Substitutions in a nanobody against a MerR family regulator

The target is a MerR family transcriptional regulator from Gammaproteobacteria.

Target sequence: MRTSELAQQAQVSPETVRYYTRSGLLVASRNTSNGYREYGYQALTRLRFIRKARQIGFSLKEITEILEYENQANSPCYRVKELLSLKIPETQQQIAELQRHLVSMQNTLQSWSNQAESTPDGHSICRLIEQWSEPDAQEED

Starting nanobody, numbered sequentially along the chain: EVQLVESGGGLVQAGESLRLSCAASGSTIDDADVGWYRQPPGKQREGVAAINFLDNLMYAESVKGRFAISKANAKNTVYLQMNSLRPEDTAVYYCKVETEDGDYWGQGTQVTVSS

Predicted complex (target, then binder):
């Protein structure tokens, strides 16, 4: 399969196929007759695996680690479960940070509602933002 | 869509240091290859330093030992620490982020090193 055919069968962009090949996640061979890159069924299987792992929420770095377990004749399923169990608390922390940010945005908007009737001065872009004071640095991270 | 904003450029004397920053928005840099390029006056853009998504570092020979690339994934930011600057380092410095969806460039920041 050429790059465009592989991309179509795996439902990714040709840029994705080129990026993963350049990065070492996919292996192509050169056709000695024409010099073009060609991909076999192993590349398609690997790309479909990468796509599904991305949909679950794994990073490319984590996926690379999982695939290295397979290369070492180890079971990758144990590592997949371990990585996901680590990712869940990381994701919970990100949700908490976003919730704090959302509350900050809601409070800011509410304080601006009390000032919505002020007269613009004609030379500023938006006084709400220009007069806004940045809160102190977050205690977390 | 990924947007990149470089900062930290300026005019300095030879032998001084600068730290460039590149703040990314619209996507995370975790799964990206990131790097710094420069375009000296009247010359083609050239690679300076890079980190791939596997954390492998790469430097141009002319900057090895003087420049250090790093990234802070939590801040979605790429850095270039430039030490022992020379007049030959004078260029517009560009941040580049390469993703599975495409390549993105910042607008550039000027670094001028006077003798």
């Amino acid at each position: 399969m050429r790059t465009s055919e592989l991309a179509q069968q795996a439902q990714v962009s040709p840029e994705t196929v080129r990026y993963y090949t350049r990065s070492g996640l996919l292996v192509a061979s050169r056709n000695t007759s024409n010099g073009y890159r060609e991909y076999g069924y192993q590349a398609l299987t690997r790309l479909r695996f990468i796509r599904k792992a991305r949909q679950i929420g794994f990073s490319l770095k984590e996926i690379t680690e999982i695939l290295e377990y397979e290369n070492q004749a180890n079971s990758p399923c144990y590592r997949v479960k371990e990585l996901l169990s680590l990712k869940i608390p990381e994701t919970q922390q990100q949700i908490a940070e976003l919730q704090r940010h959302l509350v900050s945005m809601q409070n800011t908007l509410q304080s601006w509602s009390n000032q919505a009737e002020s007269t613009p001065d004609g030379h500023s872009i938006c006084r709400l933002i220009e007069q806004w004071s940045e809160p102190d640095a977050q205690e977390e991270d | 869509e990924v947007q990149l904003v470089e900062s930290g450029g300026g005019l300095v004397q030879a032998g001084e240091s600068l730290r460039l920053s590149c703040a990314a928005s619209g996507s995370t840099i975790d799964d990206a290859d990131v790097g710094w390029y420069r375009q000296p006056p009247g010359k083609q853009r050239e690679g300076v330093a890079a980190i791939n998504f596997l954390d492998n570092l790469m430097y141009a020979e002319s900057v090895k030992g003087r420049f250090a690339i790093s990234k802070a994934n939590a801040k979605n930011t790429v850095y270039l620490q430039m030490n022992s600057l020379r007049p030959e380092d004078t260029a517009v410095y560009y941040c580049k982020v390469e993703t599975e969806d495409g390549d993105y460039w910042g607008q550039g920041t000027q670094v001028t090193v006077s003798s």

All structures and effects on binding described here are computed, not measured.

The first candidate is E100L, in CDR3. The nanobody's Glu100 forms a salt bridge with target Arg54, hydrogen bonds to Tyr20 and, through its backbone, to Thr16, and packs against Thr16, Tyr19 and Tyr20. The candidate scores far below the starting design, with no reliable binding pose. Leucine offers a hydrophobic surface but no carboxylate, so losing the Arg54 and Tyr20 interactions is the likely cost.

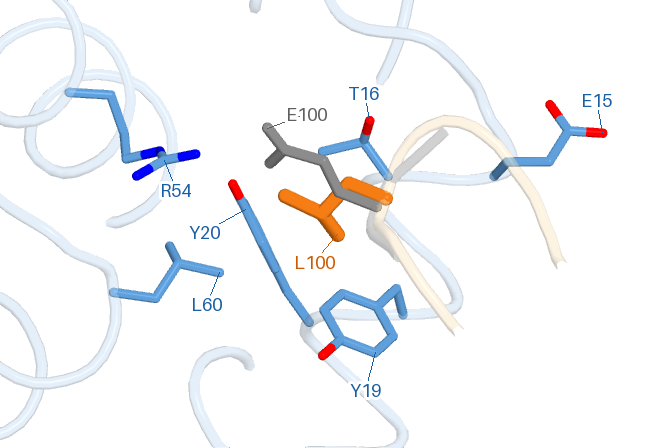
E100L overlaid on the earlier pose near Thr16, Tyr19, Tyr20 and Arg54, with the old side chain gray, the new one orange and target residues blue. Throughout, dashed lines are the polar contacts of just the one model drawn; the discussion ignores those that don't recur across predictions.

E100D shortens the same side chain, which touches target Tyr20 and Arg54, by one carbon. It is expected to reduce affinity sharply, and the complex cannot be placed with confidence. Charge alone seems insufficient: aspartate probably cannot reach both partners while the backbone stays bonded to Thr16.

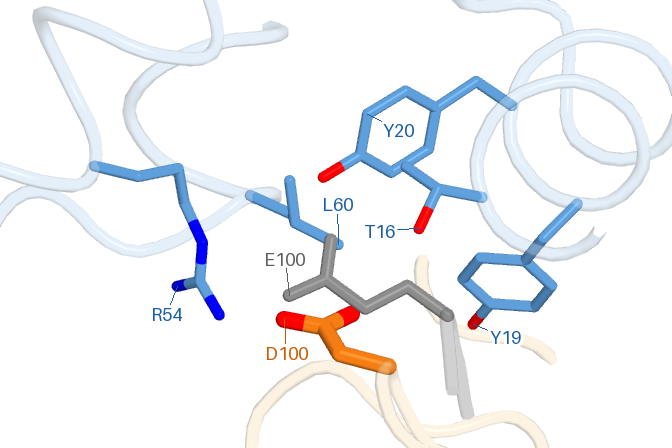
E100D overlaid on the earlier pose, with target Thr16, Tyr20 and Arg54.

D31L is in CDR1, where Asp31 pairs with target Arg54, packs against Ser59 and Leu60, and hydrogen bonds to the Leu60 backbone. Its own backbone bonds to Tyr19. This candidate scores far below the start and has no dependable pose. Leucine is similar in shape but can neither balance the arginine's charge nor accept a hydrogen bond, which plausibly explains the drop.

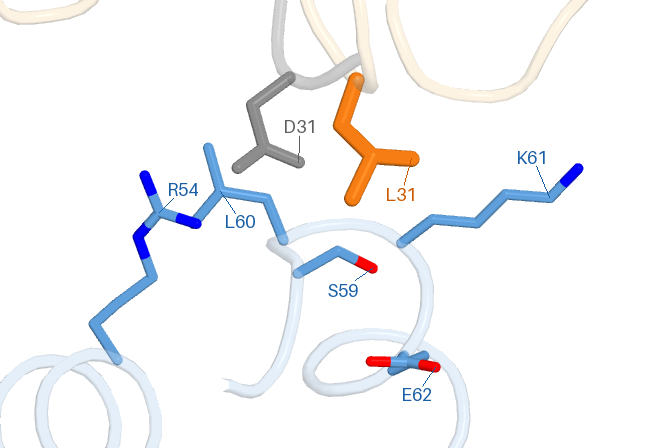
D31L overlaid on the earlier pose, with target Arg54, Ser59 and Leu60.

T99W replaces a CDR3 threonine that only grazes target Tyr19. Predicted affinity falls, and the binding mode becomes uncertain. So light a contact explains little, though a large indole might disturb the loop between nanobody Glu98, which pairs with target Arg22, and Glu100.

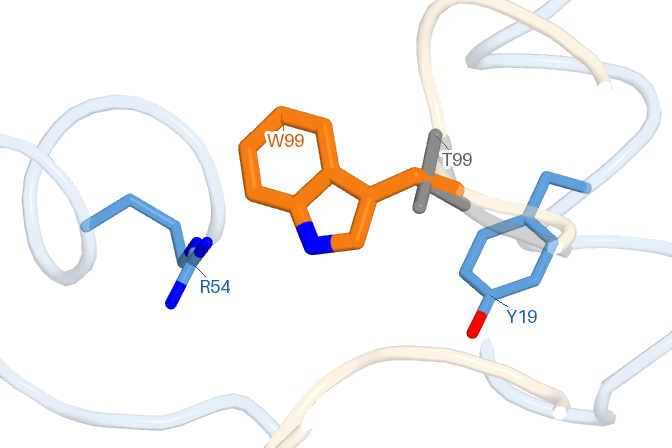
T99W with target Tyr19 and Arg54.

T99Q puts a flexible, polar side chain at the same spot beside target Tyr19. It scores far below the starting design, again without a trustworthy pose. The loop may prefer a short residue here, but size cannot be the whole story, since glutamine does more harm than the larger tryptophan.

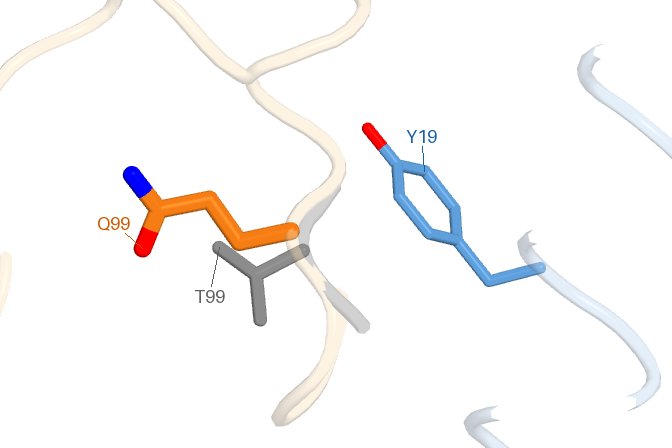
T99Q beside target Tyr19.

D101G removes a CDR3 side chain that only brushes target Thr16. The substitution is expected to enhance affinity, and this candidate becomes the current lead. Gly101 itself just skims target Glu15, but nanobody Glu100 now packs against Leu60, and nanobody Asp103 gains a salt bridge with Arg22. Glycine's backbone freedom may let the loop settle better, and removing a negative charge near Glu15 could also help.

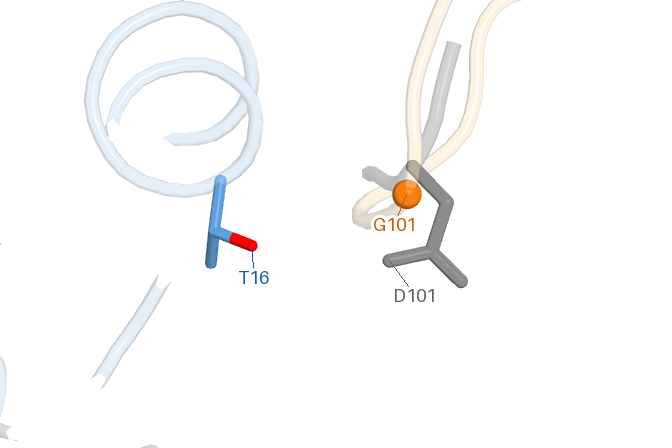
D101G beside target Thr16.

F53I, made on the lead carrying Gly101, changes a CDR2 phenylalanine that rests against target Tyr19, Ser23, Leu25, Leu60 and Lys61. The result scores far below the current lead, and no convincing pose emerges. Isoleucine is still hydrophobic, but its shorter, branched side chain probably cannot fill the space that the flat ring occupies.

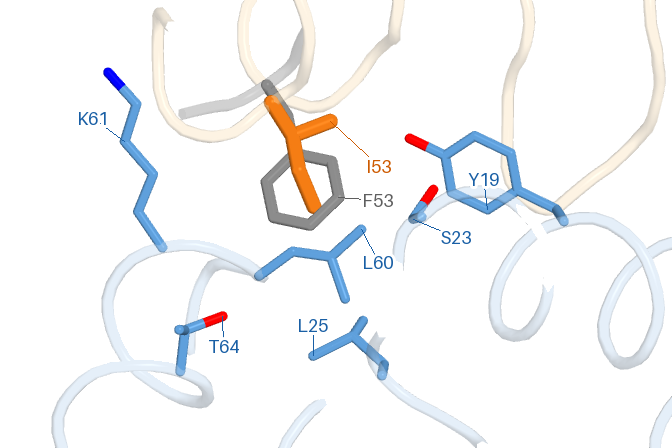
F53I among target Tyr19, Ser23, Leu25, Leu60 and Lys61.

Next door, L54Y replaces a nanobody leucine that packs against target Lys61 and Thr64. A large reduction in affinity is expected, and the pose is unresolved. The longer, rigid tyrosine may fit poorly against this helix, or may displace the neighboring Phe53 of the nanobody.

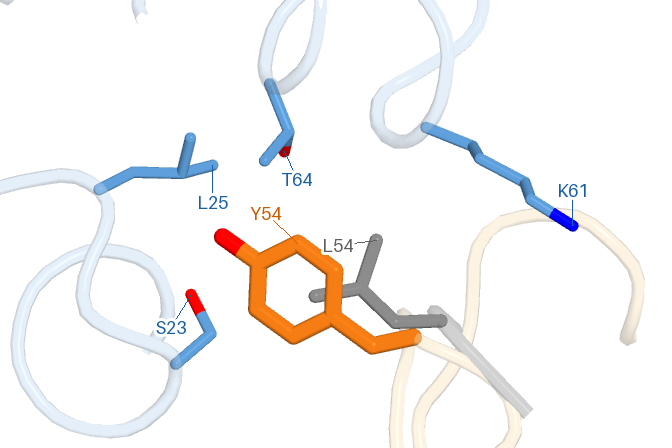
L54Y overlaid on the earlier pose, with target Lys61 and Thr64.

E100K reverses the charge of the glutamate, which in the current lead bonds to target Thr16, Tyr20 and Arg54 and packs against Tyr19, Tyr20 and Leu60. It scores far below the lead and yields no reliable complex. Lysine would bring a positive charge up against Arg54. Together with the leucine and aspartate results, this suggests that the site needs both negative charge and glutamate's reach.

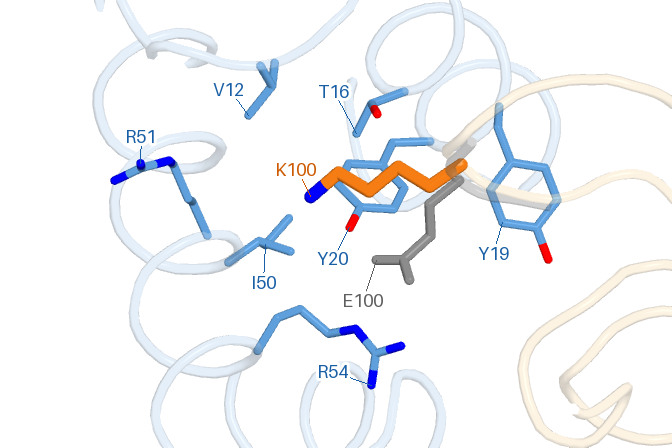
E100K overlaid on the earlier pose, with target Thr16, Tyr19, Tyr20 and Arg54.

The next candidate combines D30E in CDR1 with T99S in CDR3. Asp30 has no persistent contact with the target, and Thr99 only grazes Tyr19. The pair scores above the current lead and replaces it, so both substitutions join Gly101. Glu30 lightly touches target Ser59, Ser99 still skims Tyr19, and nanobody Glu100 stops packing against Tyr19. These contacts do not explain the gain, and neither substitution can be credited alone.

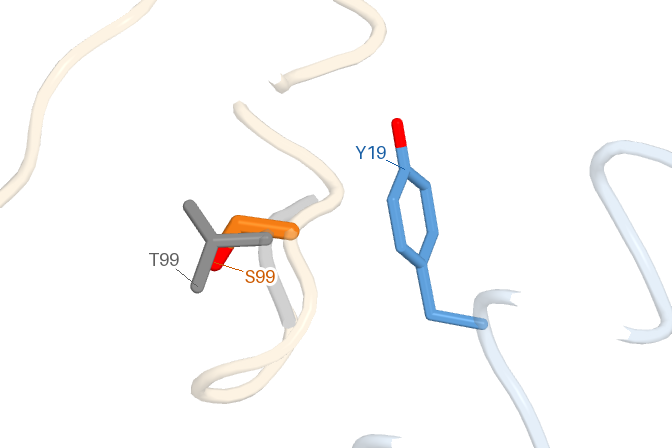
T99S, one of the two substitutions, beside target Tyr19.

D31N turns the carboxylate that engages target Arg54 and the Leu60 backbone into an amide. This is expected to reduce affinity greatly relative to the new lead, and the pose becomes unreliable. Asparagine keeps the size and can still hydrogen bond, so the result points to the negative charge as the important feature.

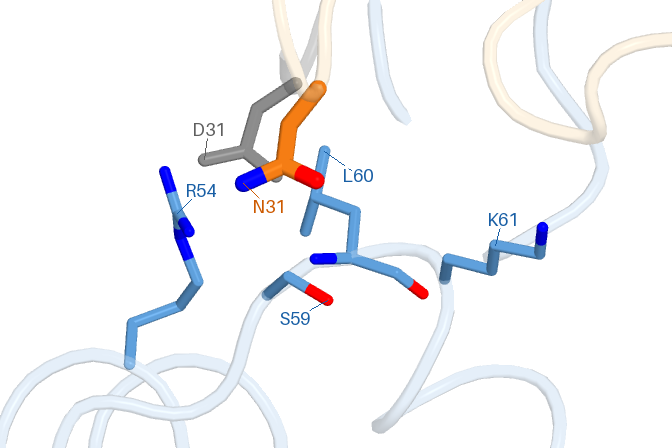
D31N overlaid on the earlier pose, with target Arg54, Ser59 and Leu60.

E30G and S99L come together, replacing residues that make only glancing contact with target Ser59 and Tyr19, respectively. The candidate scores far below the current lead, with no clear binding mode. Leucine would fit the pattern of larger residues faring poorly at position 99, but glycine could also loosen CDR1 beside Asp31, and the two effects cannot be separated.

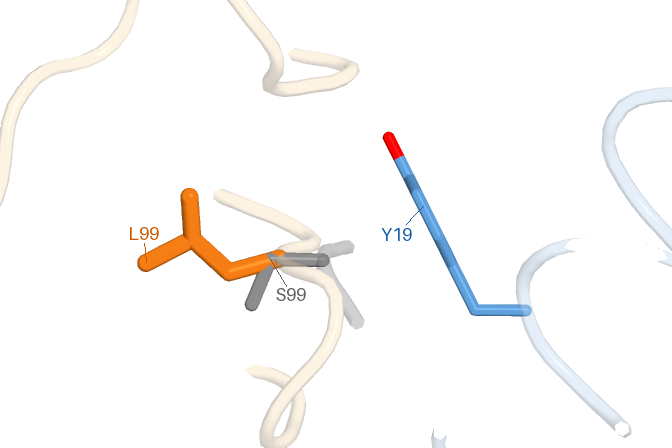
S99L, one of the two substitutions, beside target Tyr19.

D31W places a large aromatic ring where the aspartate meets target Arg54 and Leu60. Predicted affinity drops steeply, and no dependable pose is found. Tryptophan can stack against arginine in some settings, but here it gives up the salt bridge, as leucine and asparagine do, and probably adds crowding as well.

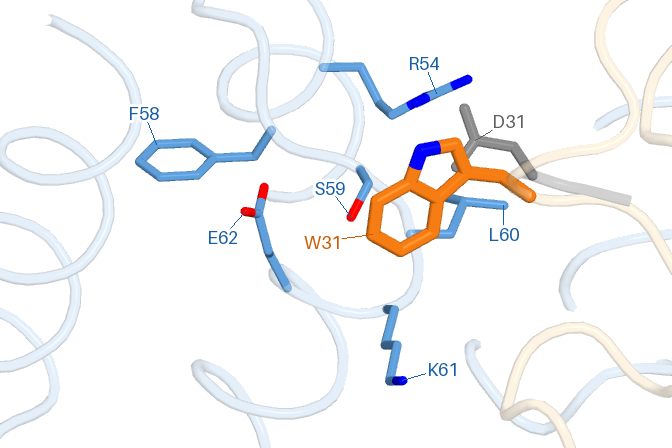
D31W overlaid on the earlier pose, with target Arg54, Ser59, Leu60 and Lys61.

D33K reverses a charge in CDR1. Asp33 packs against target Tyr19 and hydrogen bonds to it through both side chain and backbone. The candidate scores above the current lead and takes its place, keeping the earlier accepted substitutions. Lys33 retains only the backbone hydrogen bond, while nanobody Glu100 regains its packing against Tyr19. The aspartate's side-chain contacts therefore appear dispensable. Lysine might ease repulsion among the nanobody's many acidic loop residues, although the contacts do not establish that.

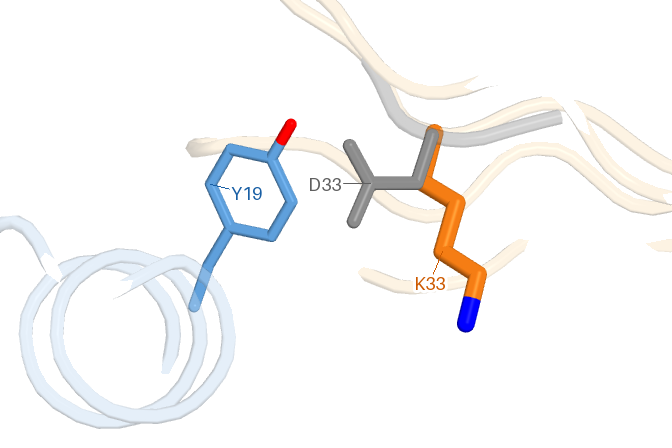
D33K beside target Tyr19.

D31N is now tried on the lead carrying Lys33, where Asp31 still pairs with target Arg54, bonds to Tyr19 and Leu60, and packs against Ser59. Once again it scores far below the current lead and lacks a credible pose. The same result in two backgrounds strengthens the inference that Arg54 needs a charged partner here.

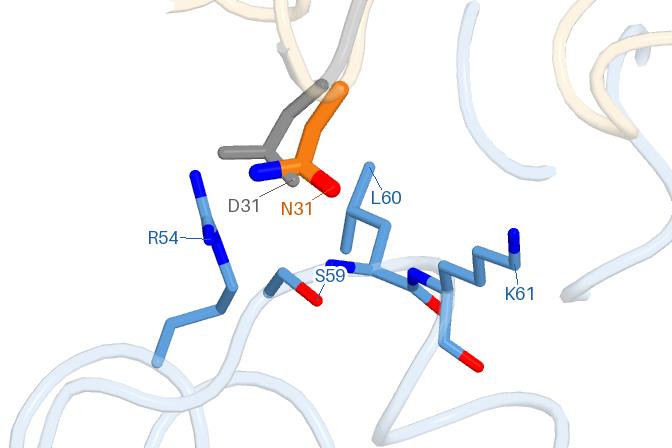
D31N overlaid on the pose of the Lys33 design, with target Arg54, Ser59, Leu60 and Lys61.

The best design overall carries D30E, D33K, T99S and D101G. It scores far above the starting nanobody, and its predicted interface is moderately confident.

Final sequence: EVQLVESGGGLVQAGESLRLSCAASGSTIEDAKVGWYRQPPGKQREGVAAINFLDNLMYAESVKGRFAISKANAKNTVYLQMNSLRPEDTAVYYCKVESEGGDYWGQGTQVTVSS

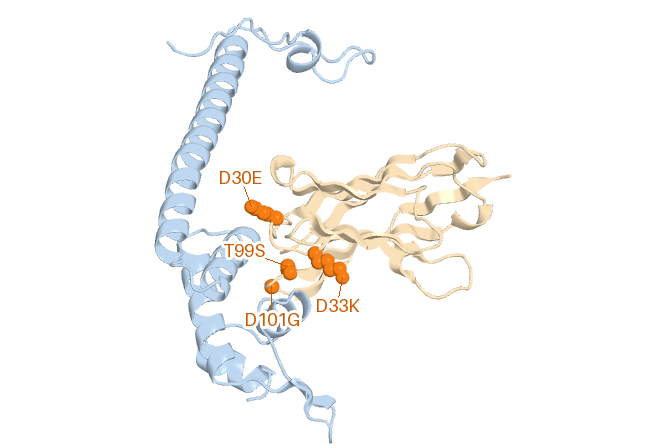
The final complex, with the target pale blue, the nanobody pale orange and the side chains that differ from the start as orange spheres.

Against this target, the predictions favor two acidic side chains directed at Arg54. One is the nanobody's Asp31, which also bonds to the target's Leu60 backbone. The other is Glu100, which is long enough to reach target Tyr20 as well while its backbone holds Thr16. Every replacement tried at either position is expected to reduce affinity sharply, including the conservative ones.

In CDR2, the predictions favor the ring of Phe53 against target Ser23, Leu25, Leu60 and Lys61, and the aliphatic Leu54 against Lys61 and Thr64, although only one alternative is tested at each. Further salt bridges join nanobody Asp55 to target Lys61, and nanobody Glu98 and Asp103 to target Arg22. These three residues are never substituted, so their importance is inferred from contacts alone.

The predicted gains come from positions around these anchors: glycine at 101, lysine at 33, where the backbone keeps its bond to target Tyr19, and Glu30 together with Ser99. The modelling argues against changing the charge or size of the two Arg54 partners, swapping Phe53 for isoleucine or Leu54 for tyrosine, and putting anything larger than threonine at position 99.